An arginine on a beta strand, with valine, methionine and tyrosine side chains nearby, marks the binding site on this ThuA-like domain-containing protein from Clostridia. Nothing here has been assayed: all structures and effects on binding are a model's predictions.

Target sequence: MKELTEKKIMILGDEEQAPYHPLSRVLPGIREALESLGEISVCTDYRGLTISDLQLYDCIISYLDDYQNLNGFDDILADYLACDGRLLALHNGIISRAGSKLEKAYGGNFVTHPPRCLLVYRTAKCPGEKEFQLEEEPYMVRQLDSEKQIFLTFQYQGEDYPAGWCRNYKKGRMIYLAPGHDEKTAESKTFRRLLRECVIKLGIR

Starting minibinder: MKIDKLIAKFLLQMFEKALENGESEAFLKSPEGEEAITALGEIAKRGDVELSDEVKEFVKAAFEEAEKVLPEIVERYRHLL

In silico complex, binder last:
């Protein structure tokens, strides 16, 4: 008889300083996806947090949207991951300063996106690879290395692009998950199941 | 660091559209434009693919436009032109 200790999940995001993706738009869907896995804490006043503060949490979800004004928090987040952290970068959370430790930790560099459209996603699971559709921005993320397990792609103009991967960074483990534009995505049962599975893959079970 | 061919192809298609629409200066002032011209220069530098006359003309036009906005990057590849 074990699992009497509730897991702790922190969701990081921006609200008043979010130029494009205020956390409140997706938060209800994220809570619904993850509340069965543990206690949810939400933080938009993160710039003063230390690695020790972050280490109180079993998993961190980054939906950060004001990456230009992090005041060194991006380095703190990268160091947390390096020190046995568990981190999921959701949609805009993949964006980081060029050349930063966080960019290296993520293994990808956001370049741009075409306008939001209906995207066909495919999982890398065999033998029954699943296919589903979401209305999303096709995030063009340059791969900085091959040291990752790509488990999700989307199709765009005849090509398959990485849309989700898992990788280790030093002692930590991270996942990128591309869909998450706004509440329309967050309200999708398919999105919520995918998000939950990713958090479980980070070891939250 | 290895060039991501998929992203490079996407950016070069954006550049081609910008040239066709007379929007190359605005494109080249963006981070996407800088990456596109750098990728084009690296592809031309490697030289392991025979280029058609049409591709050679595109490369020439692209670097002519890029020299107006990104002269330091164009200088890096000038000997290939």
């Amino acid at each position: 008889m074990k699992e009497l200790t509730e897991k702790k999940i922190m969701i990081l995001g921006d609200e008043e300083q979010a130029p494009y993706h205020p956390l409140s738009r997706v938060l209800p869907g994220i809570r619904e996806a993850l509340e069965s896995l543990g206690e949810i804490s939400v933080c938009t006043d993160y710039r003063g947090l230390t690695i020790s503060d972050l280490q109180l949490y079993d998993c961190i979800i980054s939906y950060l949207d004001d990456y230009q004004n992090l005041n060194g928090f991006d380095d703190i987040l990268a160091d947390y991951l390096a020190c046995d952290g568990r981190l999921l970068a959701l949609h805009n959370g993949i964006i980081s300063r060029a050349g930063s430790k966080l960019e290296k930790a993520y293994g990808g560099n956001f370049v741009t996106h075409p306008p939001r459209c209906l995207l066909v996603y495919r999982t890398a699971k065999c033998p029954g690879e699943k296919e589903f559709q979401l209305e999303e921005e096709p995030y063009m993320v340059r791969q900085l290395d091959s040291e990752k397990q790509i488990f999700l792609t989307f199709q765009y103009q005849g090509e398959d692009y990485p849309a989700g991967w898992c990788r280790n960074y030093k002692k930590g483990r991270m996942i990128y998950l591309a869909p998450g534009h706004d509440e329309k995505t967050a309200e999708s049962k398919t999105f919520r199941r995918l998000l939950r599975e990713c958090v479980i893959k980070l070891g939250i079970r | 660091m290895k060039i991501d061919k998929l992203i490079a192809k996407f950016l070069l298609q954006m550049f081609e559209k910008a040239l066709e629409n007379g929007e190359s200066e605005a494109f080249l002032k963006s981070p996407e434009g800088e990456e596109a011209i750098t990728a084009l220069g690296e592809i031309a530098k490697r030289g392991d693919v025979e280029l058609s006359d049409e591709v050679k003309e595109f490369v020439k036009a692209a670097f002519e436009e890029a020299e107006k906005v990104l002269p330091e990057i164009v200088e890096r590849y000038r000997h290939l032109l």

The 81-residue binder lays its first helix across the target's Val111, Met140, Arg142 and Tyr161, while its third helix reaches Thr112 and Arg142. Each candidate is made from, and compared with, the best design so far, called the template. Substituted residues always belong to the binder, and the partners they touch to the target.

What comes of tyrosine in place of Leu6, which rests against the target's Glu159 and Tyr161 from helix 1?

Result: Predicted binding is essentially unchanged, and the template stays. Tyr6 keeps Tyr161 and trades Glu159 for Gln143 and Pro162, suggesting room for a ring but little benefit from one.

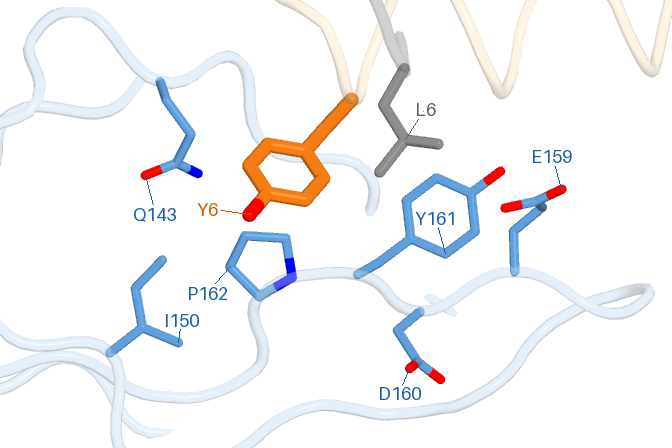
Tyrosine (orange) in place of Leu6 (gray), with target residues in blue, including Gln143, Tyr161 and Pro162. Dashes in these pictures mark polar contacts in a single prediction; the discussion ignores those that don't recur across predictions.

In helix 3, Glu32 touches and hydrogen-bonds to Thr112. How does tyrosine in place of Glu32 fare?

Result: It brings a predicted loss. The candidate cannot be placed reliably, but tyrosine may be a poor replacement for the carboxylate as the threonine's partner.

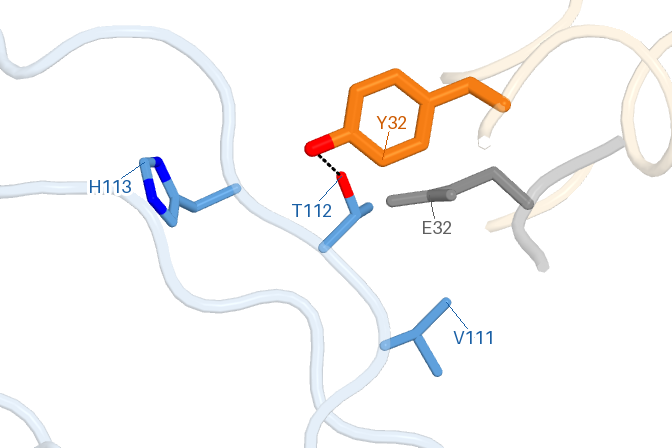
Tyrosine in place of Glu32, near target Val111, Thr112 and His113.

In helix 1, Ile7 nestles among Val111, Met140, Val141 and Arg142, and Lys9 forms a salt bridge with Glu159. What follows from methionine in place of Ile7 and isoleucine in place of Lys9?

Result: A loss is predicted, with an uncertain binding position. Either altered packing or the missing charge could be responsible.

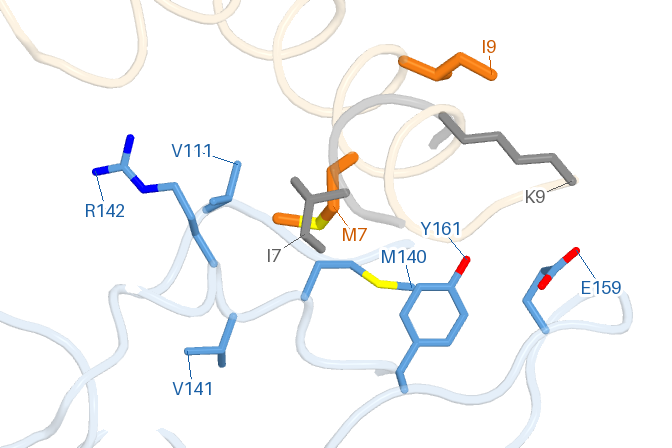
Methionine in place of Ile7 and isoleucine in place of Lys9, near target Met140 and Glu159.

At the same packing site and salt bridge, what about asparagine in place of Ile7 and glutamine in place of Lys9?

Result: This pair gives a predicted loss and no dependable structure. A polar amide probably suits the greasy patch poorly, although both candidates that change Ile7 here also remove the lysine.

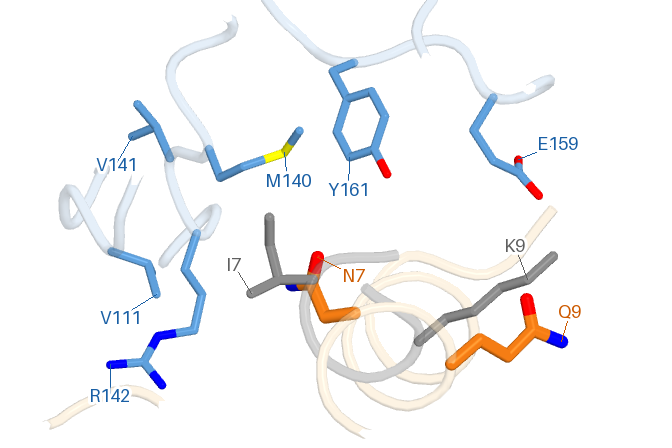
Asparagine in place of Ile7 and glutamine in place of Lys9, overlaid on the template's pose near target Met140 and Glu159.

Asp4, in helix 1, lies against Arg142 and hydrogen-bonds to the Gln143 backbone, while Leu6 touches Glu159 and Tyr161. What do lysine in place of Asp4 and isoleucine in place of Leu6 do?

Result: They produce a predicted loss, with contacts unresolved. Repulsion between Lys4 and the target's Arg142 is plausible, but neither substitution is tested alone.

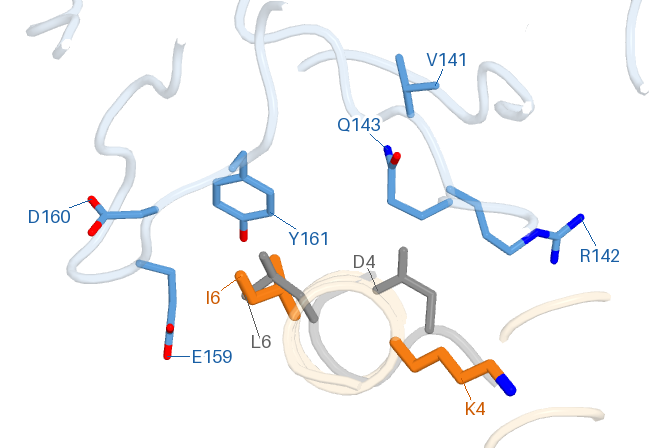
Lysine in place of Asp4 and isoleucine in place of Leu6, overlaid on the template's pose near target Arg142 and Tyr161.

Glu35, in helix 3, forms a salt bridge with Arg142. What happens with arginine in place of Glu35?

Result: The predicted gain is large, and this candidate becomes the template. The binder shifts, and Arg35 hydrogen-bonds to the target's Tyr67 while lying against Phe110 and Val111. Binder residues Ile3, Leu11 and Ala39 pick up Pro162, Thr112 and Val111 respectively, whereas Lys9 loses its salt bridge and Glu32 its hold on Thr112. Arginine's long stem and hydrogen-bonding tip seem to support a better seating, worth more than the ion pairs given up.

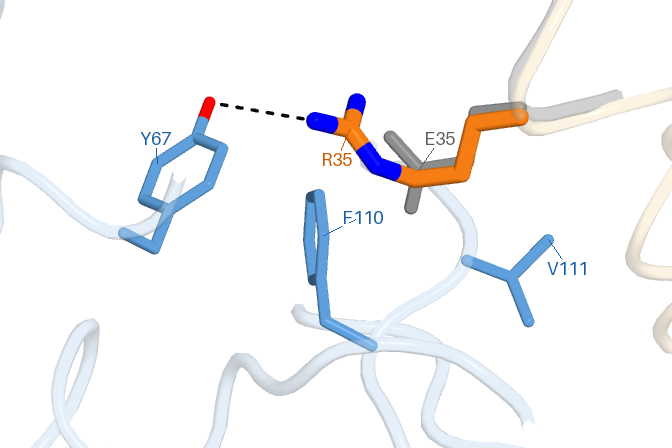
Arginine in place of Glu35, with the old binder overlaid on the new pose, near target Tyr67, Phe110 and Val111.

Leu6 touches Glu159 and Tyr161, Arg35 holds its new partners, and Arg46 in helix 3 hydrogen-bonds to the Gln143 backbone. What is the effect of glutamate in place of Leu6, alanine in place of Arg35 and glycine in place of Arg46?

Result: A large loss is predicted, without a trustworthy placement. Removing both arginines and setting an acid beside Glu159 could each contribute.

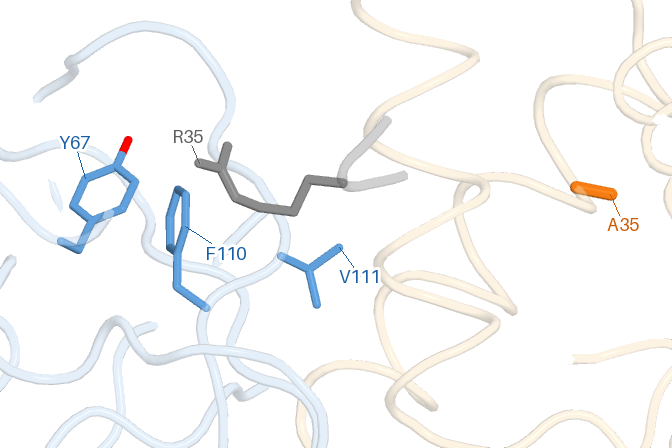
Alanine in place of Arg35, overlaid on the template's pose near target Tyr67, Phe110 and Val111.

Leu6 meets Glu159 and Tyr161, Leu11 further along helix 1 meets Val111 and Thr112, and Thr38 in helix 3 grazes Ala98. How does a candidate fare with isoleucine in place of Leu6, tyrosine in place of Leu11 and phenylalanine in place of Thr38?

Result: It shows a large predicted loss. The added rings may crowd the interface, though the structure is too uncertain to tell.

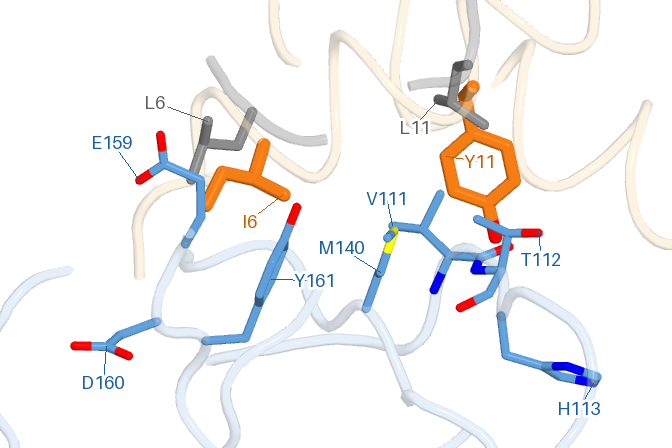
Isoleucine in place of Leu6 and tyrosine in place of Leu11, overlaid on the template's pose near target Val111, Thr112 and Tyr161.

Ile3, in helix 1, contacts Gln143, Tyr161 and Pro162, while Val55 in helix 4 has no consistent partner. What about valine in place of Ile3 and glutamate in place of Val55?

Result: A predicted gain carries both into the template. Val3 keeps the same partners and Glu55 finds no lasting one, so the contacts do not explain the gain.

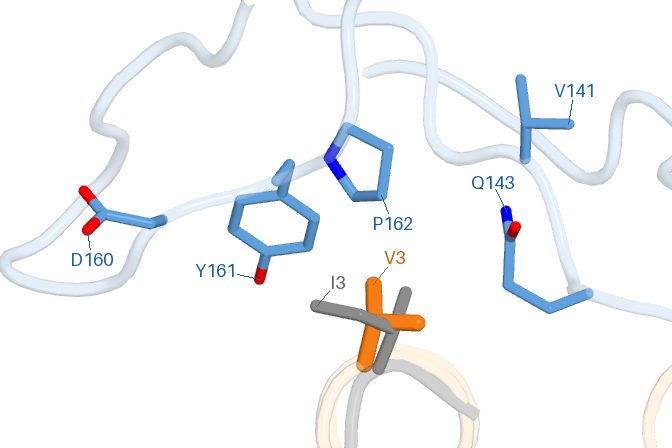
Valine in place of Ile3, near target Gln143, Tyr161 and Pro162.

In helix 1, Lys2 pairs with Glu159 and Phe10 covers Thr112, Pro114 and Met140; in helix 3, Glu42 leans on Arg142. What follows from glutamate in place of Lys2, methionine in place of Phe10 and tryptophan in place of Glu42?

Result: Together they cause a large predicted loss. The salt bridge disappears, and both Met10 and Leu11 lose Thr112, although Trp42 reaches Leu144 as well as Arg142. Poorer charge matching and thinner packing around Thr112 are possible causes.

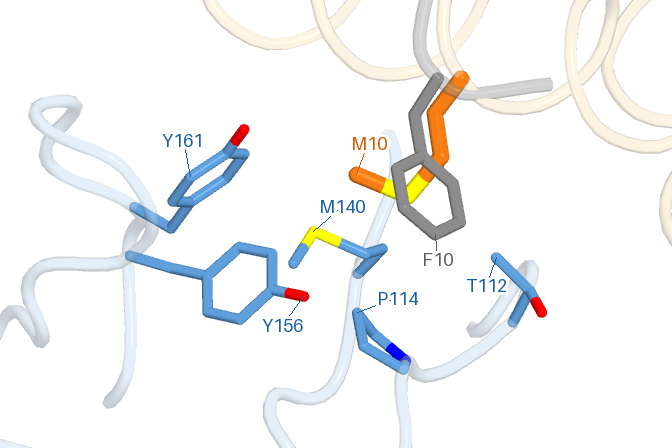
Methionine in place of Phe10, near target Thr112, Pro114 and Met140.

Ile7 sits in the patch around Val111 and Met140, Phe10 covers Thr112, Pro114 and Met140, and Pro31 in helix 3 brushes the target's Tyr67. What comes of phenylalanine in place of Ile7, tyrosine in place of Phe10 and isoleucine in place of Pro31?

Result: The predicted loss is large, and no clear arrangement emerges. A ring may be too bulky at position 7, but the other substitutions could share the blame.

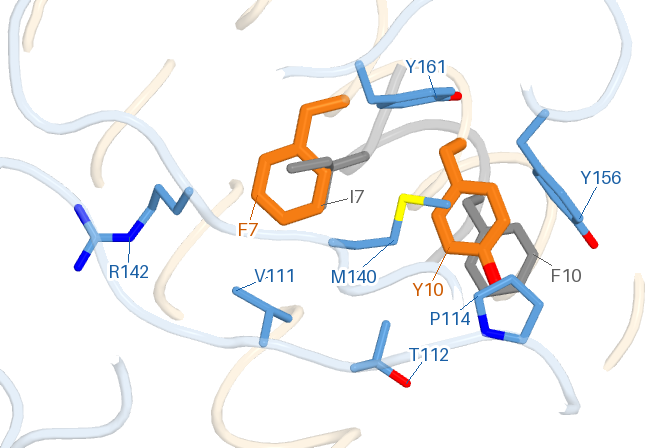
Phenylalanine in place of Ile7 and tyrosine in place of Phe10, near target Val111, Pro114 and Met140.

Val3 touches Gln143, Tyr161 and Pro162, and the loop residue Glu50 has no regular partner. What do threonine in place of Val3 and aspartate in place of Glu50 do?

Result: Predicted binding stays about level, so the template is retained. Thr3 keeps Gln143 and Pro162 but not Tyr161, and the binder's Arg35 loses its hydrogen bond. Threonine's valine-like shape may be sufficient here.

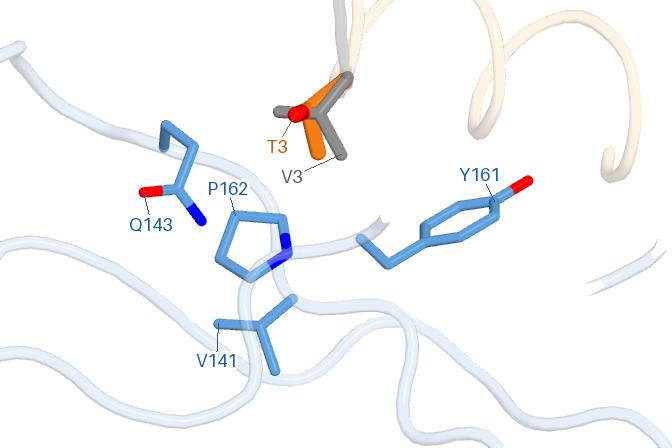
Threonine in place of Val3, near target Gln143, Tyr161 and Pro162.

Ala39, in helix 3, sits against Val111. What happens with isoleucine in place of Ala39?

Result: This substitution alone yields a large predicted loss, with no reliable pose. The helix probably passes too close to Val111 to admit a bulky, branched side chain.

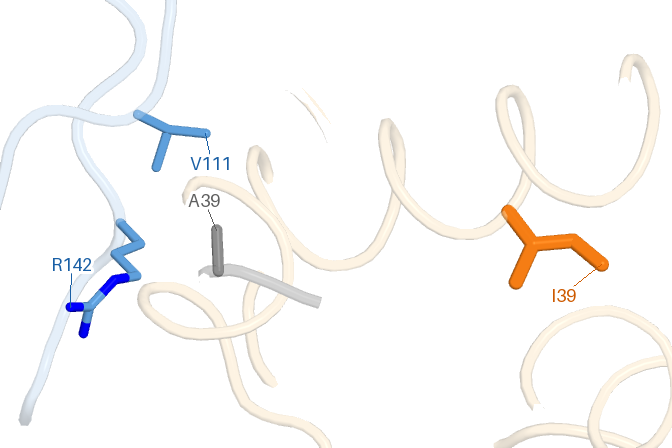
Isoleucine in place of Ala39, overlaid on the template's pose near target Val111 and Arg142.

Val3 meets Gln143, Tyr161 and Pro162, Glu42 meets Arg142, and Arg46 bonds to the Gln143 backbone. How do methionine in place of Val3, glutamine in place of Glu42 and tyrosine in place of Arg46 fare?

Result: The outcome is a predicted loss. Met3 lets go of Gln143, and Gln42 and Tyr46 only skim Arg142. The binder's Asp4 gains a salt bridge to Arg142, but neither it nor position 46 still bonds to the Gln143 backbone, which may matter more.

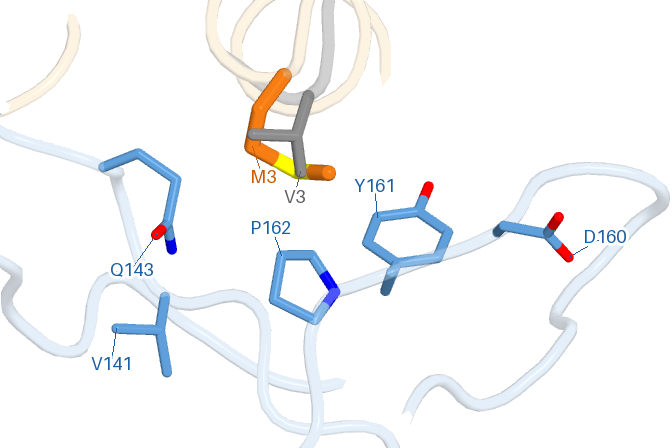
Methionine in place of Val3, near target Gln143, Tyr161 and Pro162.

What is the effect of arginine in place of Glu42, the helix 3 residue resting on Arg142?

Result: A large loss is predicted. The binder's position is unsettled, but repulsion between the new arginine and the target's is a likely reason.

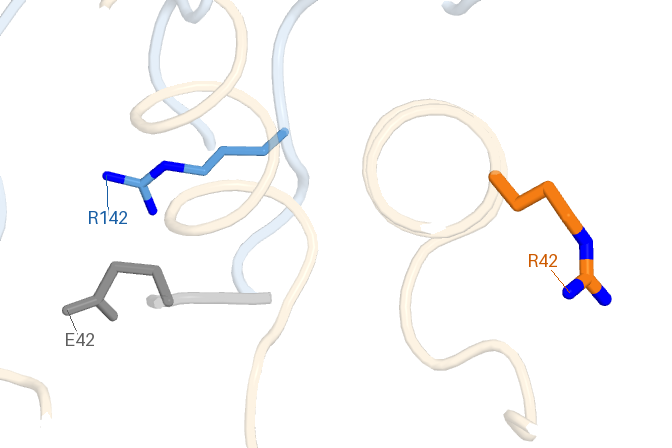
Arginine in place of Glu42, overlaid on the template's pose near target Arg142.

Val3 contacts Gln143, Tyr161 and Pro162, Leu11 contacts Val111 and Thr112, and Arg46 bonds to the Gln143 backbone. What about tyrosine in place of Val3, tyrosine in place of Leu11 and leucine in place of Arg46?

Result: The candidate suffers a large predicted loss and cannot be positioned with confidence. Crowding or a forfeited hydrogen bond could explain it. Both candidates with Tyr11 do badly, though neither isolates it.

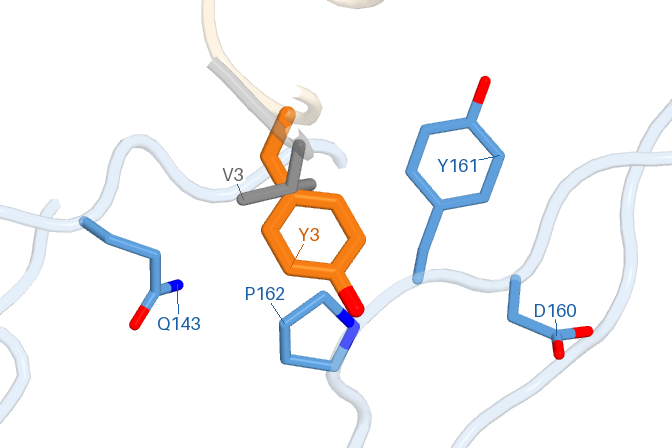
Tyrosine in place of Val3, near target Gln143, Tyr161 and Pro162.

Ala39 touches Val111, Arg46 bonds to the Gln143 backbone, and Leu80 in helix 5 makes no lasting contact. What follows from serine in place of Ala39, glutamine in place of Arg46 and valine in place of Leu80?

Result: There is a predicted gain, and all three enter the template. Ser39 still fits against Val111, Gln46 keeps the backbone bond and adds contact with Leu144, and Val80 has no steady partner. The extra packing, or less positive charge near Arg142, may help, but no single substitution can be credited.

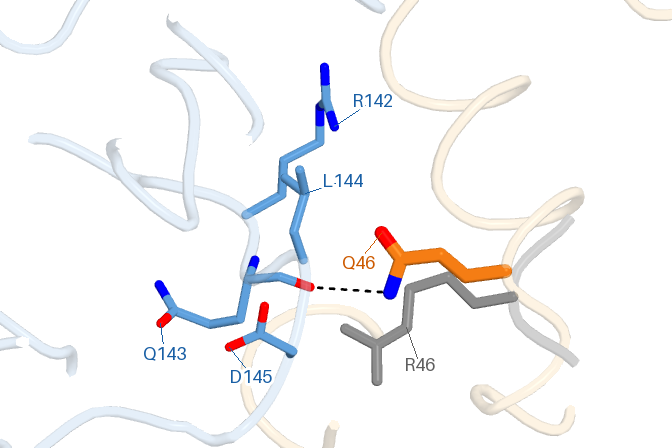
Glutamine in place of Arg46, near target Arg142, Gln143 and Leu144.

Asp4 touches Arg142 and bonds to the Gln143 backbone, Leu6 meets Glu159 and Tyr161, and Phe10 covers Thr112, Pro114 and Met140. What comes of serine in place of Asp4, isoleucine in place of Leu6 and tryptophan in place of Phe10?

Result: They add up to a large predicted loss. Ser4 scarcely reaches Gln143, Ile6 keeps its partners, Trp10 exchanges Thr112 for Tyr156, and the binder's Leu11 also leaves Thr112. Losing the aspartate's interactions plausibly contributes.

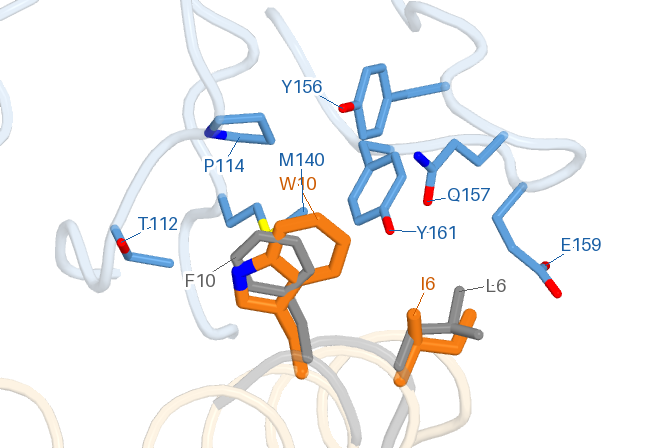
Tryptophan in place of Phe10 and isoleucine in place of Leu6, near target Pro114, Met140, Tyr156 and Tyr161.

The best design overall is the template carrying Val3, Arg35, Ser39, Gln46, Glu55 and Val80. It shows a large predicted gain over the start, and its interface is modelled with confidence.

Final sequence: MKVDKLIAKFLLQMFEKALENGESEAFLKSPEGERAITSLGEIAKQGDVELSDEEKEFVKAAFEEAEKVLPEIVERYRHVL

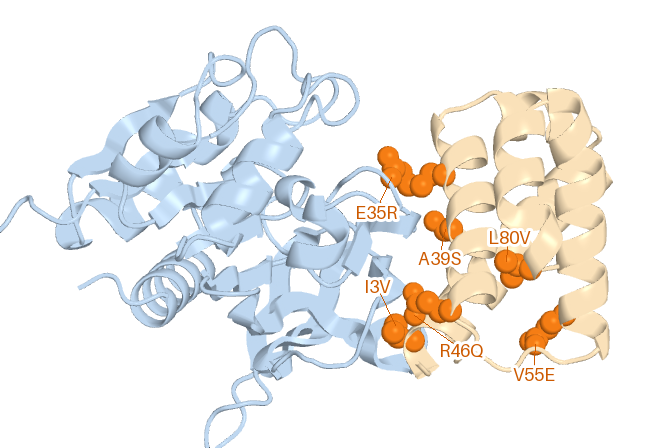
The final complex, with the target pale blue, the binder pale orange and side chains that differ from the start as orange spheres.

Against this target, the predictions favor a hydrophobic face on helix 1: compact Val3 and Leu6 against the target's Tyr161, Ile7 among Val111, Met140 and Arg142, Phe10 over Pro114, and Leu11 beside Thr112. Polar contacts border it, with Lys2 pairing with Glu159, and Asp4 and helix 3's Gln46 bonding to the Gln143 backbone. Most of these preferences are inferred from combined substitutions.

The clearest evidence concerns helix 3, where the predictions favor arginine at 35 reaching the target's Tyr67, Phe110 and Val111, a small residue at 39, and glutamate over arginine at 42 beside Arg142, despite the target's nearby Glu103. They argue against bulk at 39 and positive charge at 42 and, less certainly, against aromatic rings at 7 or 11 and giving up the hydrogen bonds to the Gln143 backbone.